Substitutions in a minibinder against a bacterial DUF1540 protein

The target was a bacterial DUF1540 domain-containing protein, possibly just one domain of it. Its site was a surface of loops, met by the second and third helices of a 91-residue minibinder and the loop between them. All structures and outcomes here came from computation rather than measurement, and real binding may differ.

Target sequence: MASAMPVISSCEVSSCFYNAGKMCHAPAINVGSEHAACDAFMSDGKGRHSARKDVGLVGACHIEECRFNDDMTCAAASIVVLGHGGHADCGTYQHR

Starting binder: QSKAERAFSLLEKLPKQFKSSKLSRYIKQIYLSADILRKKYKKVSEKEKVLFVYNAFKSIERHYYSKGYLSSSEAKIFSKYKAELEKIVNQ

Co-folded model of the target and the binder:
């Protein structure tokens, strides 16, 4: 059927270019391996934000240890992105 | 050829098989996601498409290239296409 690209239902990282109103507006993100990092995080240091209104999706996820990871896709219904010490990480991660 | 089309072609030109099978599967899924964004999400701007590919290269760089996990030939190919992508981003 269709590729699993779940939505990002919220994001705490307000400094990110793609964040508006605690929602992610990147077209899609990929999730890296060490801290389930949002590898799309971007800030120009000037507080500018994307004008895009559509909710962002999850593309690929490198974290095979996550119970929702299905051959580099995410099978969760949605994810949240949390802030940890200036980093943006997937908060939906659950170890298998 | 548009900037986004050129960026997507650089992603497609990466090796289909890396010595790391995990990386091979990750890149395949990144490419499939890029294809969905191109074909099903028409409101994704030219700049946003280019940035998706750029962020994908940055992810591979962070987790593989900078850690020495690519073979010599893989690293050479990756570095070449990342440099080409940076030119597209900076145009």
């Amino acid at each position: 059927m269709a590729s699993a690209m779940p939505v990002i239902s919220s994001c705490e990282v307000s400094s990110c270019f793609y964040n508006a109103g605690k929602m992610c507006h990147a077209p899609a993100i990929n999730v890296g391996s060490e801290h389930a990092a949002c590898d799309a995080f971007m800030s120009d240091g000037k507080g500018r934000h994307s004008a895009r209104k559509d909710v962002g999706l999850v593309g690929a996820c490198h974290i095979e240890e996550c119970r929702f990871n299905d051959d580099m896709t995410c099978a969760a219904a949605s994810i949240v992105v949390l802030g940890h010490g200036g980093h943006a990480d997937c908060g939906t991660y659950q170890h298998r | 050829q548009s900037k986004a089309e050129r960026a997507f072609s650089l992603l497609e030109k990466l090796p289909k098989q890396f010595k790391s099978s995990k990386l091979s599967r990750y890149i395949k899924q990144i490419y499939l996601s890029a294809d969905i964004l191109r074909k099903k999400y028409k409101k994704v701007s030219e700049k946003e498409k280019v940035l998706f590919v750029y962020n994908a290269f940055k992810s591979i760089e962070r987790h593989y290239y900078s850690k020495g996990y690519l073979s010599s030939s893989e690293a050479k190919i990756f570095s070449k296409y990342k440099a080409e992508l940076e030119k597209i981003v900076n145009q």

Each design was built on and compared with the baseline, the best design up to that point, initially the starting binder. Substitutions are always in the binder, and the residues they contact are the target's.

1. Tyr26Phe/Ser33Thr changed helix 2, where Tyr26 lay against Ala60, Cys61, His62 and Met72, and Ser33 against Gly59. The pair was a predicted upgrade to binding and became the baseline. Both new residues kept the same partners. Dropping a hydroxyl and adding a methyl may have suited this fairly nonpolar surface, though neither change was tested alone.

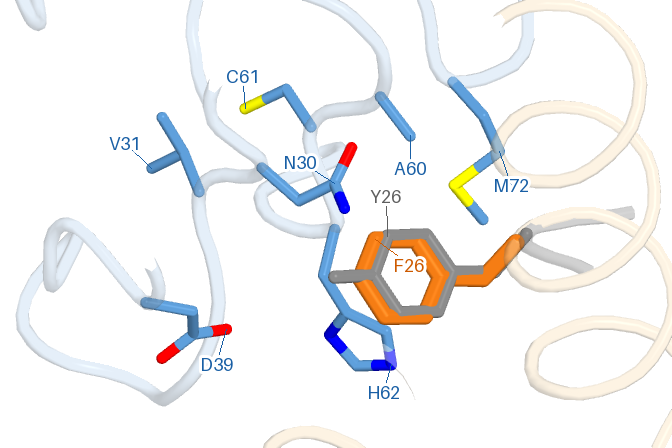
Tyr26Phe near target Ala60, Cys61, His62 and Met72, with the old side chain gray, the new one orange and target residues blue. Here and below, any dashes link polar atoms that lie close in one sampled model; the text goes by what most predictions agree on, which may be fewer bonds.

2. Ile36Leu/Phe52Asn replaced a helix 2 contact with Met5 and a helix 3 ring resting on Ala28 and Asn30. The modelled complex was destabilized, and the baseline stood. Leu36 still met Met5, but Asn52 only grazed Ala28, suggesting that a small amide could not replace the ring's packing.

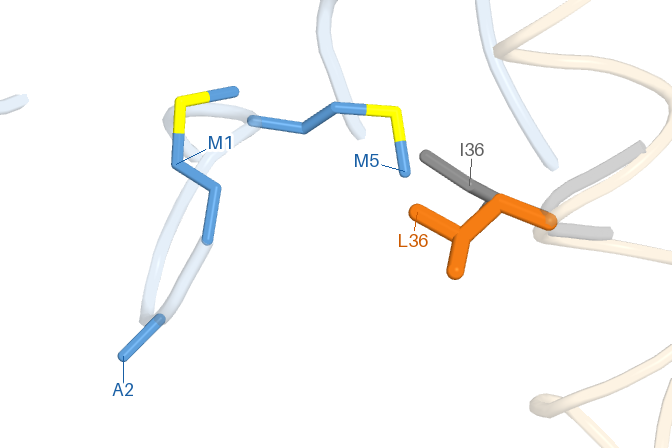
Ile36Leu near target Met1, Ala2 and Met5.

3. Asn55His altered a helix 3 residue that only brushed Tyr18, Asp39 and Ala40. Predicted affinity climbed, and this design became the baseline. His55 hydrogen-bonded to Tyr18 and packed against Tyr18, Ala40 and Met42. The imidazole apparently supplied extra reach while remaining able to make polar contacts.

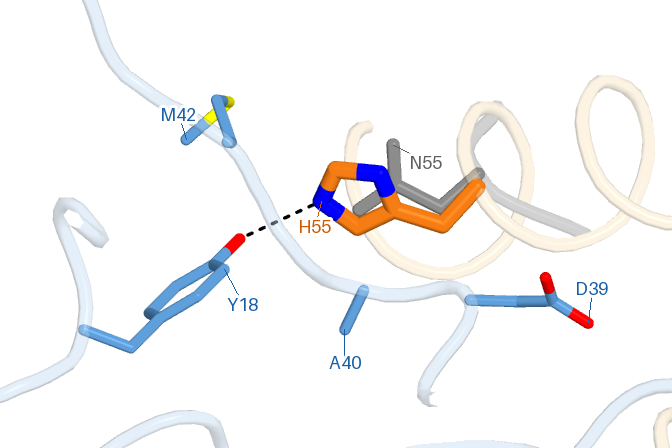
Asn55His near target Tyr18, Asp39, Ala40 and Met42.

4. Phe26Leu/Ile30Gln changed the ring lying on Ala60, Cys61, His62 and Met72, and a helix 2 neighbor touching Asn30. The model indicated that the pair strongly disfavored complex formation, so it was dropped. Leu26 retained only His62 and Met72, while Gln30 scarcely reached Asn30 and Ala60. Both positions probably contributed less nonpolar packing.

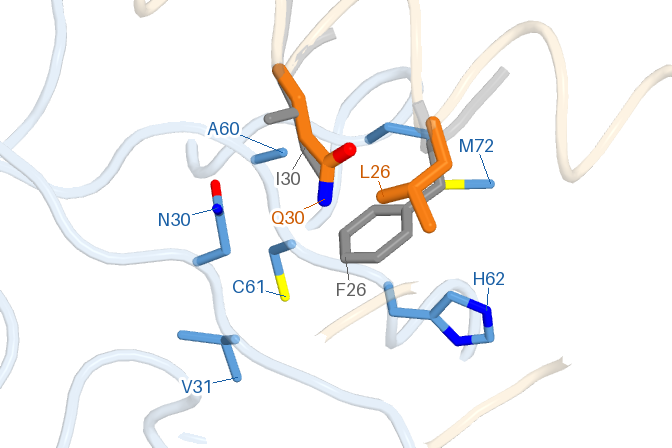
Phe26Leu/Ile30Gln near target Asn30, Ala60, Cys61, His62 and Met72.

5. Phe52Asn/Ala56Met replaced the ring on Ala28 and Asn30 and a helix 3 alanine that skimmed Asn30. Computed affinity turned out much lower, and the baseline stayed. Asn52 made only glancing contact with Pro27 and Ala28, as did Met56 with Asn30. The longer methionine seemingly failed to make up for the missing ring.

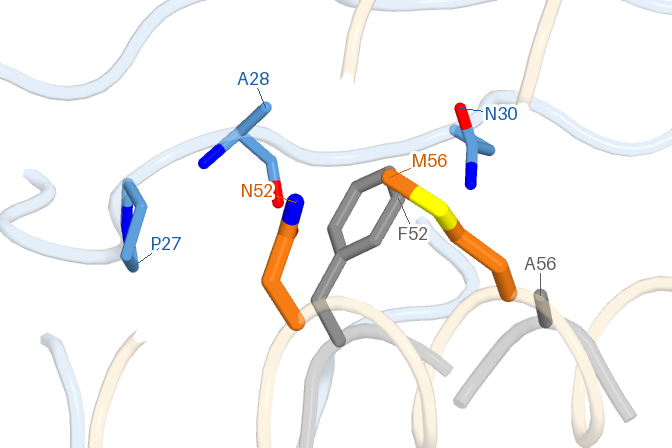
Phe52Asn/Ala56Met near target Pro27, Ala28 and Asn30.

6. Leu37Asn/Ser59Asp changed a helix 2 leucine packed against Pro27 and Ala28, and a helix 3 serine hydrogen-bonded to Asp39. This was a large predicted downgrade and was discarded. The model could not place the binder reliably, so its new contacts were unknown. Repulsion between Asp59 and Asp39 was a plausible cause, as was the loss of leucine's hydrophobic surface.

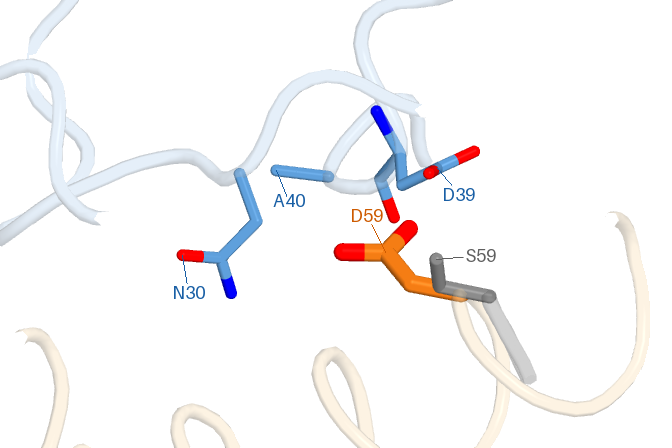
Ser59Asp, laid onto the earlier design's pose, near target Asn30, Asp39 and Ala40.

7. His55Ile/Lys67Phe replaced the histidine engaging Tyr18, Ala40 and Met42, and a helix 3 lysine salt-bridged to Glu34. The pair greatly destabilized the modelled complex and was not kept. Ile55 touched only Ala40, and Phe67 found no lasting partner. Nonpolar side chains could supply neither the hydrogen bond nor the salt bridge, which likely explained the loss.

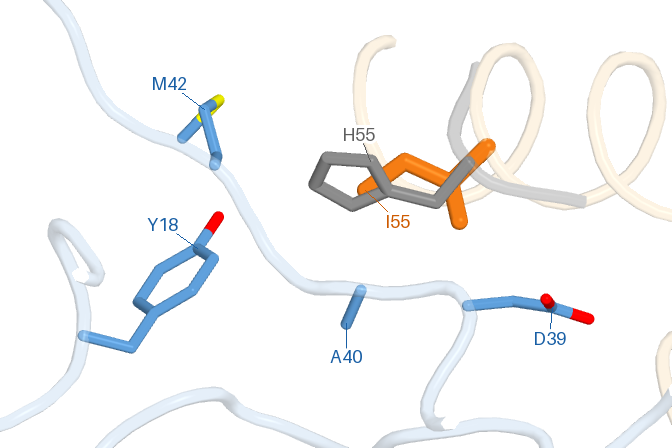
His55Ile near target Tyr18, Asp39, Ala40 and Met42.

8. Tyr41Met/His63Phe altered a loop tyrosine touching Leu57 and a helix 3 histidine that lay on Gly32 and hydrogen-bonded to Asp39. Expected affinity rose, making this the baseline. Met41 settled against Pro27, and Phe63 against Ser33, Glu34 and His62. The binder's Lys22 also traded its Glu64 salt bridge for a hydrogen bond to the His62 backbone. New packing may have outweighed the lost polar contacts, but each substitution's share was unknown.

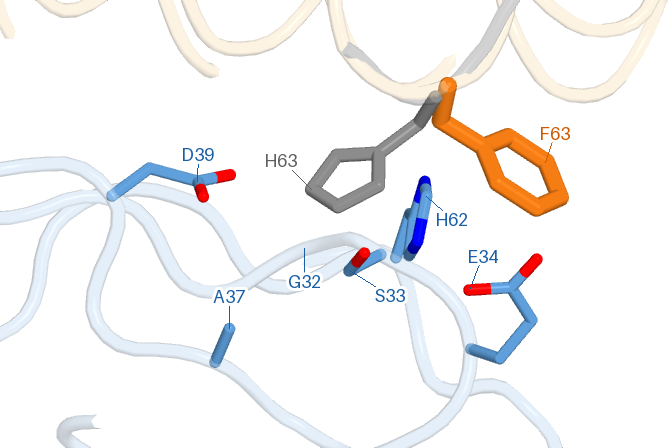
His63Phe near target Gly32, Ser33, Glu34, Asp39 and His62.

9. Ile36Met/Phe63Leu changed the residue touching Ala2 and Met5, and the ring on Ser33, Glu34 and His62. The pair was predicted to disfavor complex formation, and the baseline held. Met36 lost Ala2, Leu63 lost Glu34, and the binder's Lys22 and Tyr64 lost their hydrogen bonds to His62. Thinner packing and a looser hold on His62 may both have mattered.

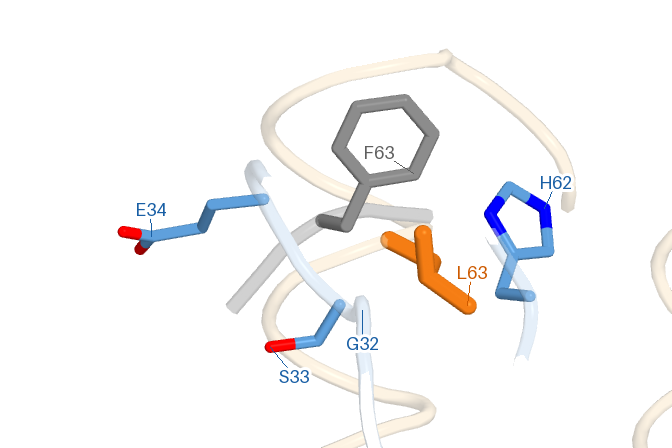
Phe63Leu near target Ser33, Glu34 and His62.

10. Glu48Gln/Leu51Gln acted on helix 3, where Glu48 touched Pro27 and salt-bridged to Arg52, and Leu51 rested on Met42. Modelled affinity came out lower, so the pair was set aside. Gln48 kept only Pro27, while Gln51 still met Met42. Losing the charge pair probably hurt, and an amide may have suited methionine less well than leucine did.

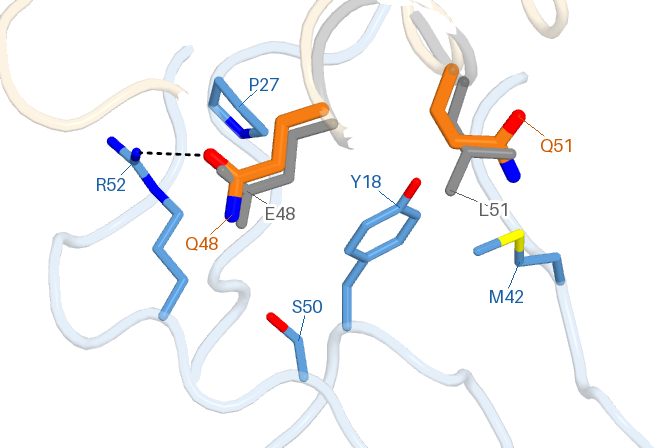
Glu48Gln/Leu51Gln near target Pro27, Met42 and Arg52.

11. Arg25Asp/Phe52Ile replaced a helix 2 arginine that salt-bridged to Glu64 and lay on Met72, and the ring then touching Ala28. This amounted to a major downgrade in predicted binding and was not carried forward. Asp25 hardly reached Met72, and Ile52 packed against Pro27 instead of Ala28. A negative charge near Glu64 and Asp71 was probably unfavorable, though the ring's removal could also have contributed.

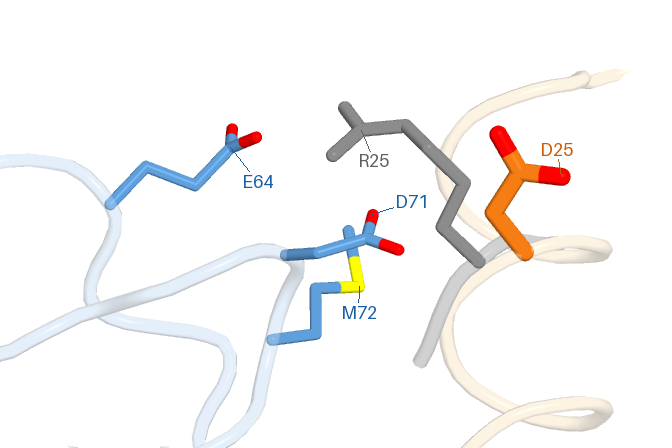
Arg25Asp near target Glu64, Asp71 and Met72.

12. Gln29Asn shortened a helix 2 side chain lying against Ala60, Met72 and Thr73. The modelled complex was about as stable as before, and the baseline was retained. Asn29 kept those partners and hydrogen-bonded to the Asp71 backbone, while the binder's Phe26 lost contact with Met72. The gain and loss may have cancelled.

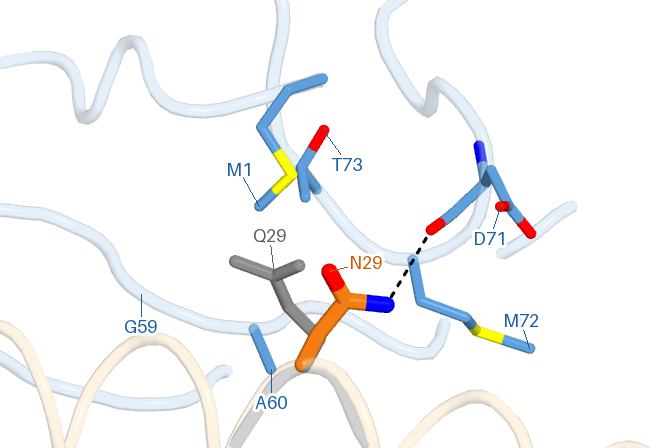
Gln29Asn near target Ala60, Asp71, Met72 and Thr73.

13. Phe26Val removed the ring that by then spanned Asn30, Ala60, Cys61, His62 and Met72. Predicted affinity fell sharply, and the baseline remained. Val26 reached only His62 and Met72, the binder shifted on the target, and its Lys22 let go of His62. Valine was probably too small to anchor helix 2.

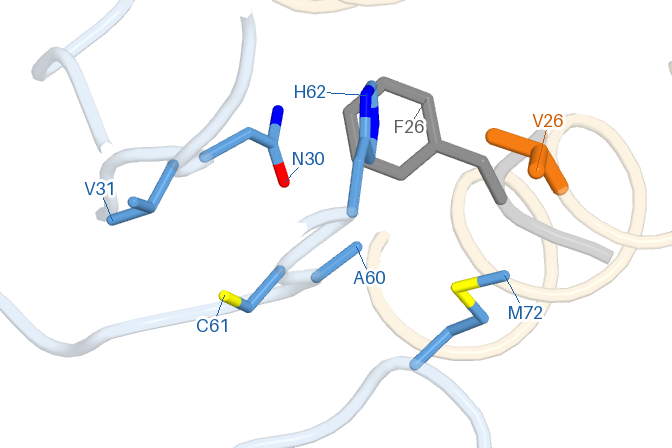
Phe26Val near target Asn30, Ala60, Cys61, His62 and Met72.

14. Lys47Asp/Glu48Trp changed a helix 3 lysine that grazed Phe17 and the glutamate engaging Pro27 and Arg52. The pair was computed to disfavor complex formation and was dropped. Asp47 had no stable partner, whereas Trp48 spread over Phe17, Tyr18, Pro27, Ser50 and Arg52. That broader packing apparently did not repay the loss of the salt bridge and of the hydrogen bond between the binder's Lys43 backbone and Arg52.

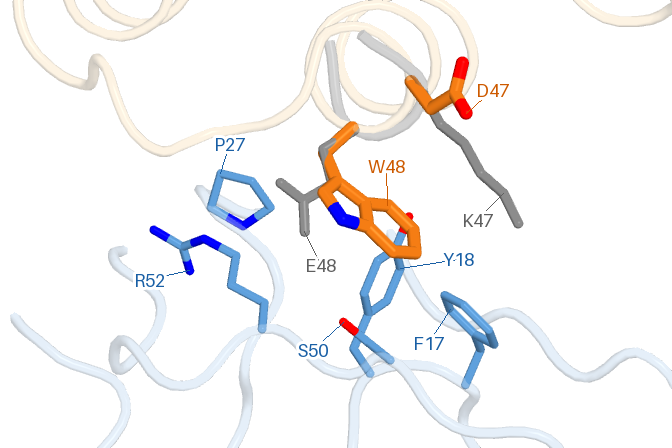
Lys47Asp/Glu48Trp near target Phe17, Tyr18, Pro27, Ser50 and Arg52.

15. Ile30Leu/Phe63Ala altered the isoleucine touching Asn30 and the ring on Ser33, Glu34 and His62. Expected affinity turned out lower, leaving the baseline in place. Leu30 added a contact with Ala60, but Ala63 only skimmed Ser33 and His62. As in design 9, shrinking position 63 was a likely contributor.

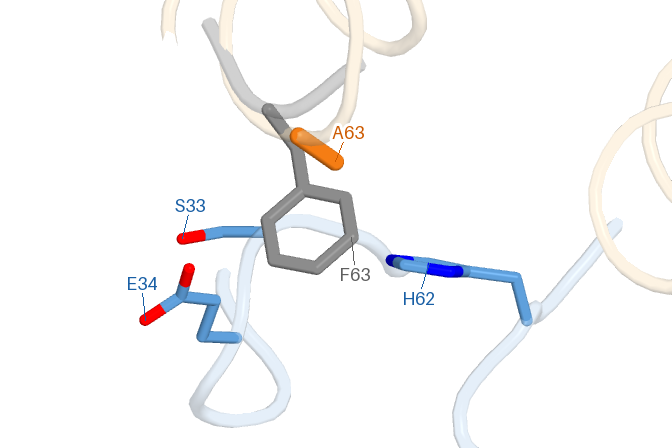
Phe63Ala near target Ser33, Glu34 and His62.

16. Phe26Leu, this time alone, replaced the ring across Asn30, Ala60, Cys61, His62 and Met72. It was a large predicted downgrade and was not adopted. Like valine, leucine held only His62 and Met72, and the binder's Lys22 again lost His62. This substitution could therefore have accounted for much of the loss in design 4, and the patch seemed to need a broad, flat ring.

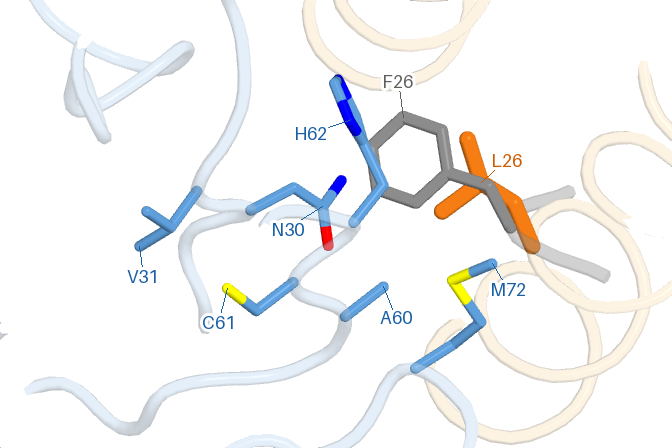
Phe26Leu near target Asn30, Ala60, Cys61, His62 and Met72.

The best overall was design 8, carrying Tyr26Phe/Ser33Thr/Tyr41Met/Asn55His/His63Phe. Its interface was modelled with confidence, and its predicted binding was far better than the starting binder's.

Final binder: QSKAERAFSLLEKLPKQFKSSKLSRFIKQIYLTADILRKKMKKVSEKEKVLFVYHAFKSIERFYYSKGYLSSSEAKIFSKYKAELEKIVNQ

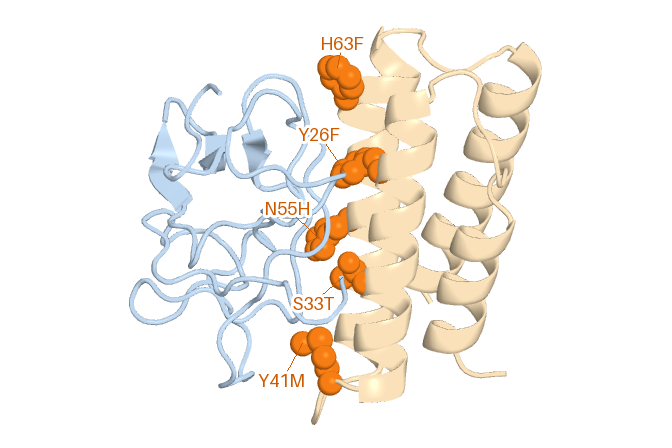
The whole final complex, with the target pale blue, the binder pale orange and side chains that differ from the start as orange spheres.

Against this target, the predictions most clearly favored an aromatic ring at binder position 26, covering the target's Ala60, Cys61, His62 and Met72, and histidine at 55, where it could both pack against and hydrogen-bond to the target's Tyr18. Either glutamine or asparagine served at 29. Evidence from paired substitutions was less direct, but supported phenylalanine at 52 and 63, leucine at 37 and 51, and retaining Thr33 and Met41.

The predictions also favored complementary polar partners around that packing: the binder's Arg25, Glu48, Ser59 and Lys67 facing the target's Glu64, Arg52, Asp39 and Glu34, respectively. They argued against shrinking the aromatic residues, putting aspartate opposite the target's acidic side chains, and trading a salt bridge for bulk.